The starting design was a 65-residue helical minibinder that sat with its first and third helices against a largely helical patch of a bacterial PIN domain-containing protein.

Target: MELIDTNIILRYLVNDDDNFYNKAKNILKEAEIGKRKIQVKVVVIAECCYVLESFYKKSKEEIASAMEVFLSQRWLKVEDRSALLSMWNNFRQNLHFVDCYLLALAGTNKYKIITFDKELNKKSEANN

Starting binder: SSEKEAMILVRKIFRVMKSGKFTKKVAKEYIKELEELIKKNKKDKEIVKSLKYFIKFVEKIIAMQ

All structures and binding outcomes here were computed, and none was measured experimentally. Binder helix 1 laid M7, V10 and F14 on a surface including target V43, A46, Y50 and F55, while its R11 and K18 paired with target E47. Helix 3 ran from target K57 past Y50 to H96, V98, D99 and L102. Each round mutated the best design so far, called the parent.

With S50A in place, predicted binding to the target was stronger than for the parent. This helix 3 serine had hydrogen-bonded to target Y50 and S54, whereas alanine kept only a backbone hydrogen bond to Y50. Nearby, binder Y53 gained hydrogen bonds to target E53 and K60, though a few contacts elsewhere were lost. A small, helix-favoring residue may have let the helix settle better. The mutation was kept.

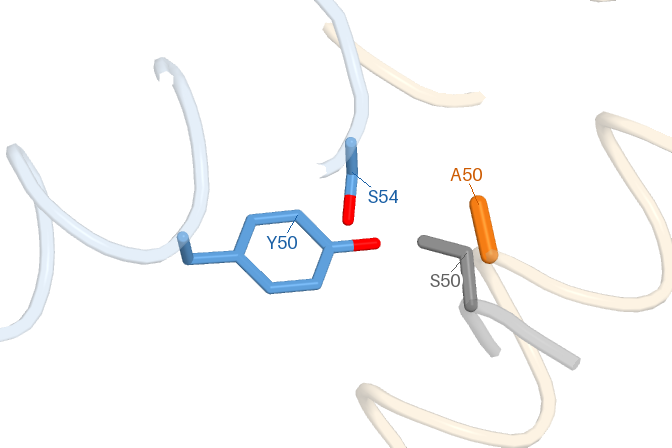
S50A beside target Y50 and S54, with the old side chain in gray, the new one in orange and target residues in blue. Each close-up shows one of several predicted models, with close polar atoms joined by dashes; the discussion ignores those that don't recur across predictions.

Once E59K was introduced, the modelled interaction weakened. Neither residue made steady target contact from this helix 3 position, so the contacts did not explain the loss. The charge reversal may have disturbed the binder's own lysine-rich helix. E59 stayed.

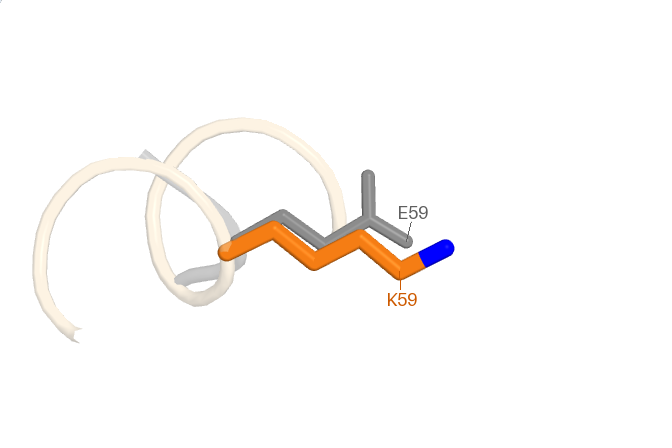
E59K, with no target residue close enough to be drawn.

With K18H installed, the design was predicted to be a far inferior binder. The helix 1 lysine had formed salt bridges with target D5 and E47, hydrogen-bonded to T6 and packed on V43. Histidine lay against V43 and V44 and hydrogen-bonded to E47, but made no salt bridge. Shorter and mostly neutral, it probably could not satisfy this acidic site, and K18 was retained.

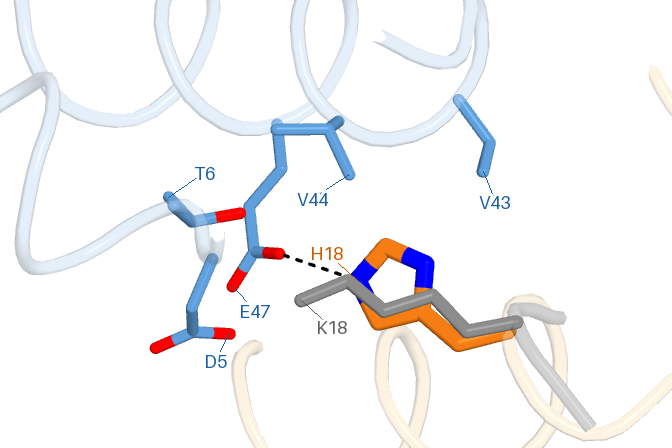
K18H among target D5, T6, V43, V44 and E47.

Predicted affinity following S19E increased relative to the parent. Neither serine nor glutamate at this helix 1 position touched the target consistently. Any benefit was presumably indirect, perhaps through helix stability or charge balance. S19E joined S50A in the parent.

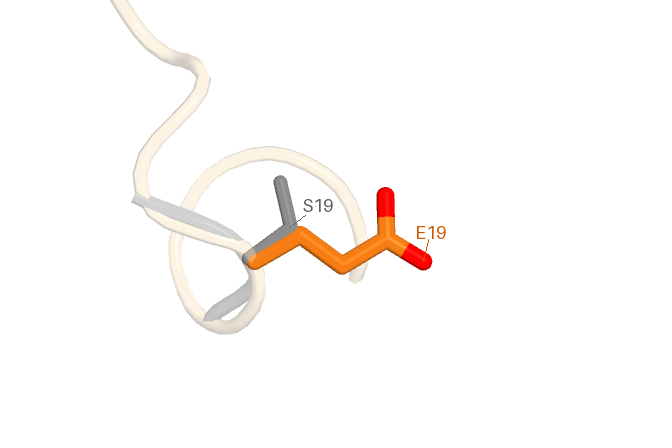
S19E, with no target residue near enough to show.

With F14R in place, predicted binding was far weaker than for the parent. The phenylalanine on helix 1 had packed against target A46, E47 and Y50, and the arginine variant could not be placed on the target with confidence. Putting a flexible, charged side chain where the ring had been likely disrupted the center of the interface. The mutation was dropped.

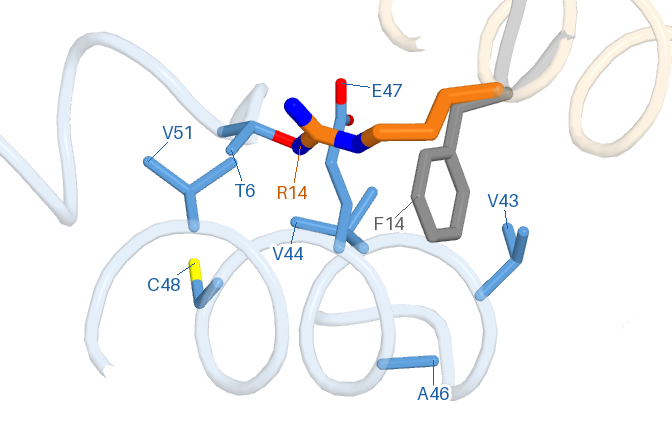
F14R laid onto the earlier design's pose, with target T6, V43, V44, A46, E47, C48 and V51.

Once I61F was introduced, the modelled interaction strengthened. Isoleucine on helix 3 had packed on target V98, while phenylalanine only grazed V43 and V98, and binder M64 gained a contact with target Y101. With so little direct contact, the ring may have helped by positioning the end of the helix. I61F was carried forward.

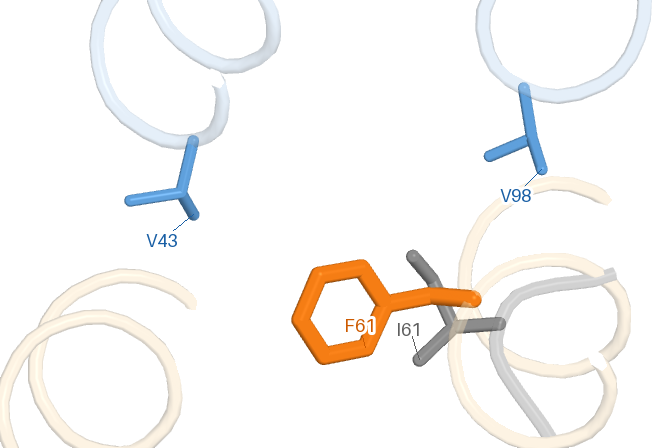
I61F near target V43 and V98.

With L51R installed, the design was expected to bind far less well. Both residues merely brushed target Y50 from helix 3, but contacts shifted elsewhere. Binder E3 and A6 left target F55, M7 gained target Y50 and S54, and E3 replaced binder E46 as the partner of target K57. A charge here may have upset the packing between the binder's helices. L51 stayed.

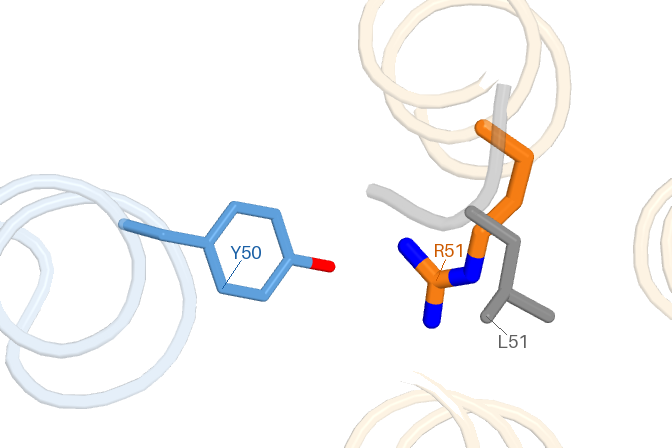
L51R beside target Y50.

Computed affinity following F61L decreased against the parent. Leucine kept a faint contact with target V98 but none with V43, and binder M64 lost target Y101. That contact had arrived with phenylalanine and left with it, suggesting that the larger ring supported the helix end better than either aliphatic residue. F61 remained.

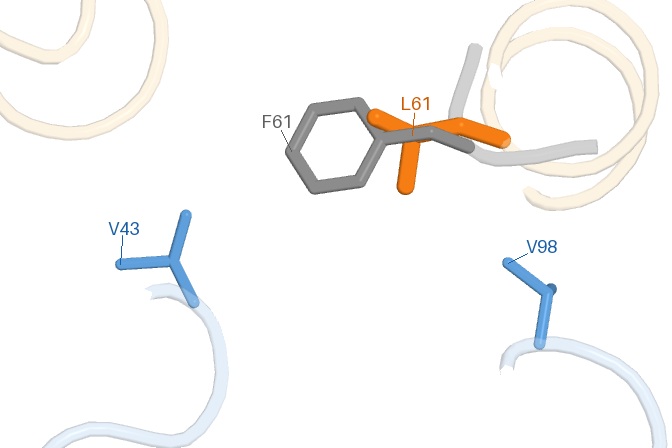
F61L near target V43 and V98.

With F14Y in place, predicted binding was far weaker than for the parent. Tyrosine still packed on target A46, E47 and Y50, and added V43. Elsewhere, binder Y53 lost target E53 and A6 lost target F55, while Y53 and F57 gained backbone hydrogen bonds to target H96. The extra hydroxyl may have been hard to bury and nudged the binder out of position. The parent was unchanged.

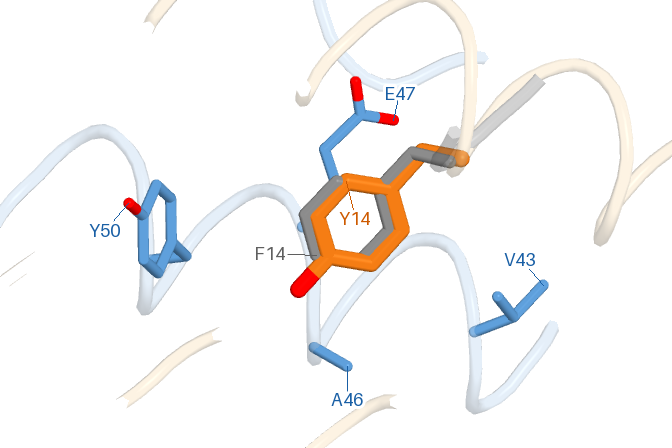
F14Y against target V43, A46, E47 and Y50.

Once M7K was introduced, the modelled interaction stayed about the same. Lysine packed on target F55 from helix 1 as methionine had, plausibly through the hydrocarbon part of its side chain. Binder K18 gained target V44, and R11 lost its contacts with target N7 and E47 at no evident net cost. M7 was kept.

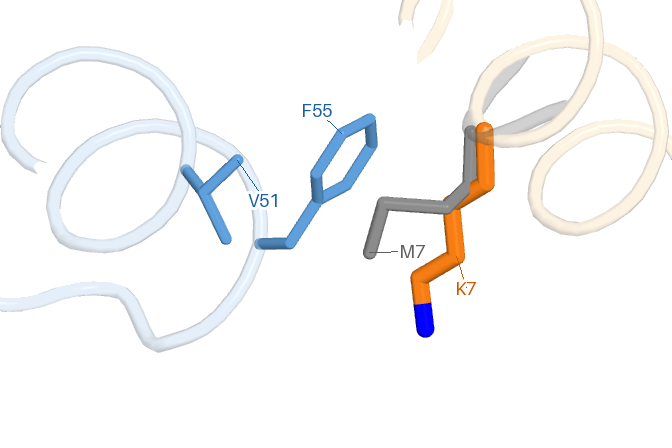
M7K near target V51 and F55.

With R11V installed, the design was predicted to be an inferior binder. The helix 1 arginine had hydrogen-bonded to target N7 and both packed and formed a salt bridge with E47, which valine scarcely reached. Since those contacts had also vanished in the previous round, valine's branched shape, a poor fit for helices, may have mattered more. R11 stayed.

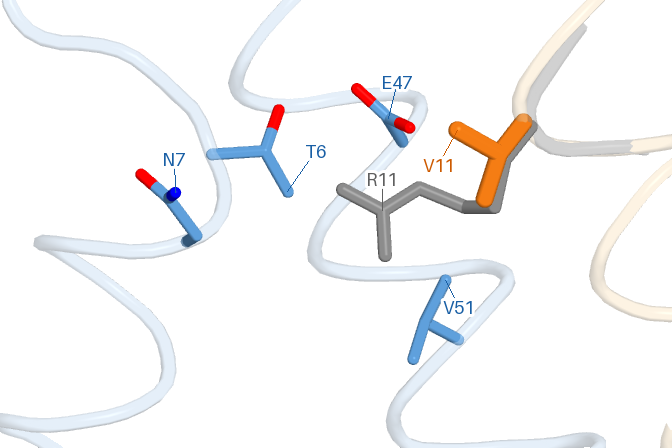
R11V with target T6, N7, E47 and V51.

Predicted affinity following L51M was about level with the parent's. Methionine lightly touched target Y50, as leucine had, and also brushed F55. Its tolerance, in contrast to arginine, suggested that this position mainly needed a hydrophobic side chain. The mutation was not adopted.

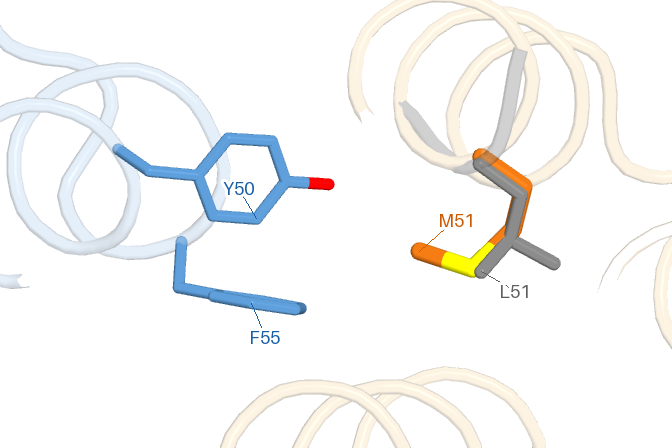
L51M beside target Y50 and F55.

With E3Q in place, computed binding was about the same as for the parent. Near the start of helix 1, glutamine rested on target F55 just as glutamate had. The two are similar in shape, so the charge appeared dispensable. The parent kept E3.

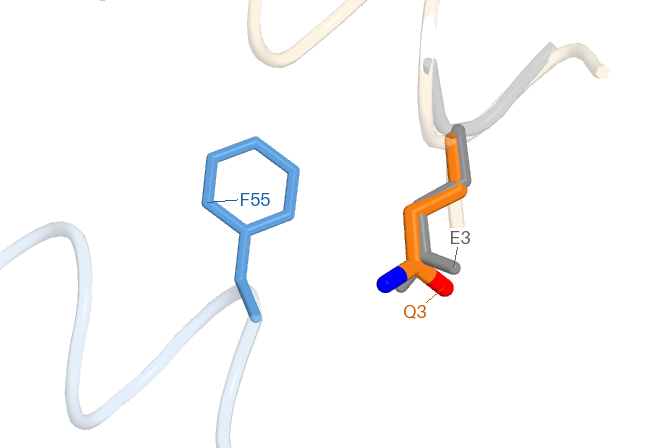
E3Q against target F55.

Once A50D was introduced, the modelled interaction weakened sharply. Aspartate kept the backbone hydrogen bond to target Y50, packed on S54 and formed a salt bridge with K57, while binder Y53 stopped packing on target E53. The new contacts probably did not repay the cost of crowding a charged group into this close approach. A50 was retained.

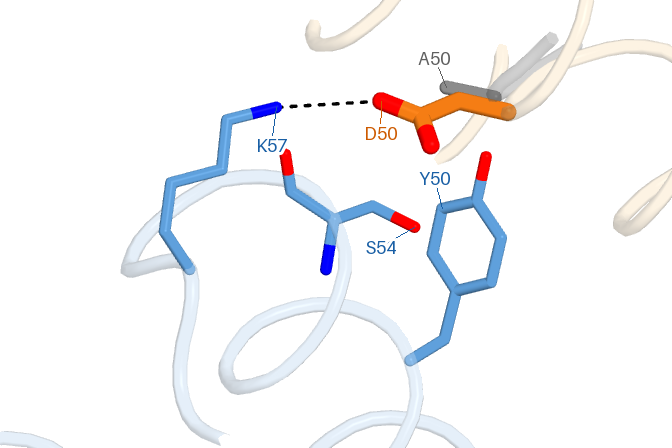
A50D with target Y50, S54 and K57.

With F14L installed, the design was predicted to be a much poorer binder. The ring's packing on target A46, E47 and Y50 gave way to a model with no reliable binding position. Hydrophobicity alone seemed insufficient, and the three substitutions together pointed to a need for a flat, wholly nonpolar ring. F14 stayed.

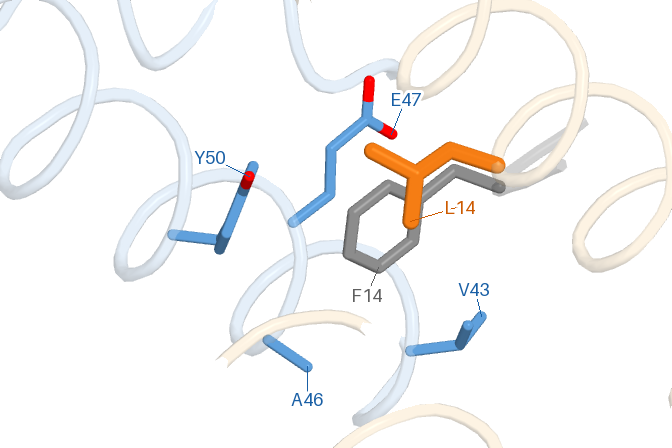
F14L with target V43, A46, E47 and Y50.

Predicted affinity following R11D was roughly maintained. Aspartate gave up arginine's bonds to target N7 and E47 and put a negative charge close to E47. That this was tolerated suggested the salt bridge contributed little, and that valine's penalty had another cause, which the contacts did not reveal. The parent was unchanged.

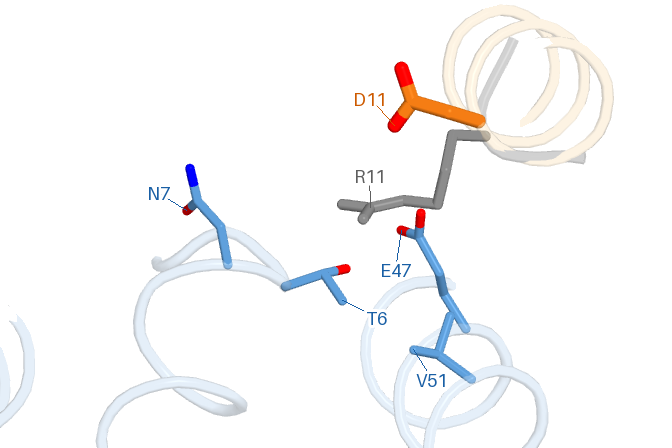
R11D with target T6, N7, E47 and V51.

With R11Y in place, predicted binding was about the same as for the parent. Tyrosine traded arginine's polar bonds for packing on target E47 and V51, while binder V10 gained target F55 and F61 packed on target V43. The added contacts brought no clear advantage at this apparently permissive position, and R11 remained.

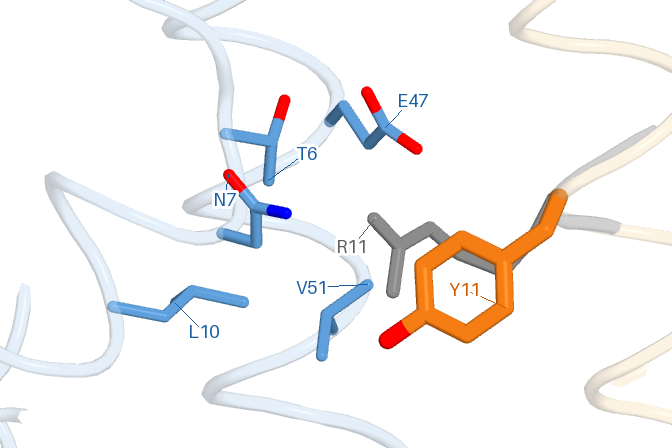
R11Y with target T6, N7, L10, E47 and V51.

The best design overall carried S19E, S50A and I61F. It had a confidently modelled interface and was predicted to bind far better than the starting design.

Final binder: SSEKEAMILVRKIFRVMKEGKFTKKVAKEYIKELEELIKKNKKDKEIVKALKYFIKFVEKFIAMQ

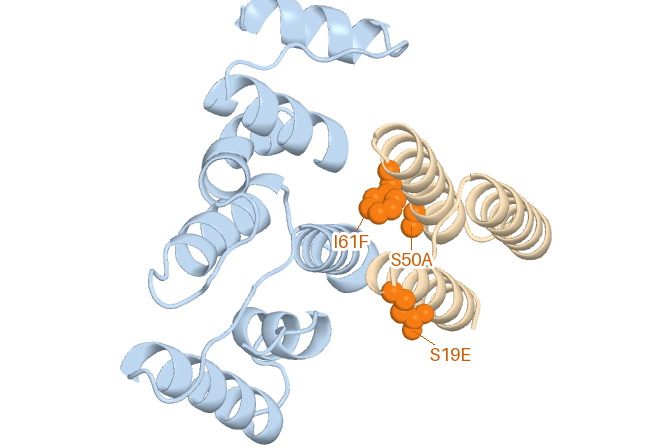
The final complex, with the target in pale blue, the binder in pale orange and the side chains that differ from the start as orange spheres.

The predictions favored a binder anchored by phenylalanine at position 14, against target A46, E47 and Y50, and by lysine at 18, reaching target D5 and E47. They also favored a small, uncharged alanine at 50 next to target Y50, a hydrophobic residue at 51, phenylalanine at 61 near target V98, and glutamate at 19 and 59, away from the interface. Binder Y53, F54, F57, K60 and M64 lined the rest of the site, with K60 pairing with target D99 and D117, but were never varied. Binder positions 3, 7 and 11 allowed some latitude. The changes to avoid, by these predictions, were arginine, leucine or even tyrosine at 14, histidine at 18, aspartate at 50, arginine at 51 and, less severely, valine at 11, lysine at 59 and leucine at 61.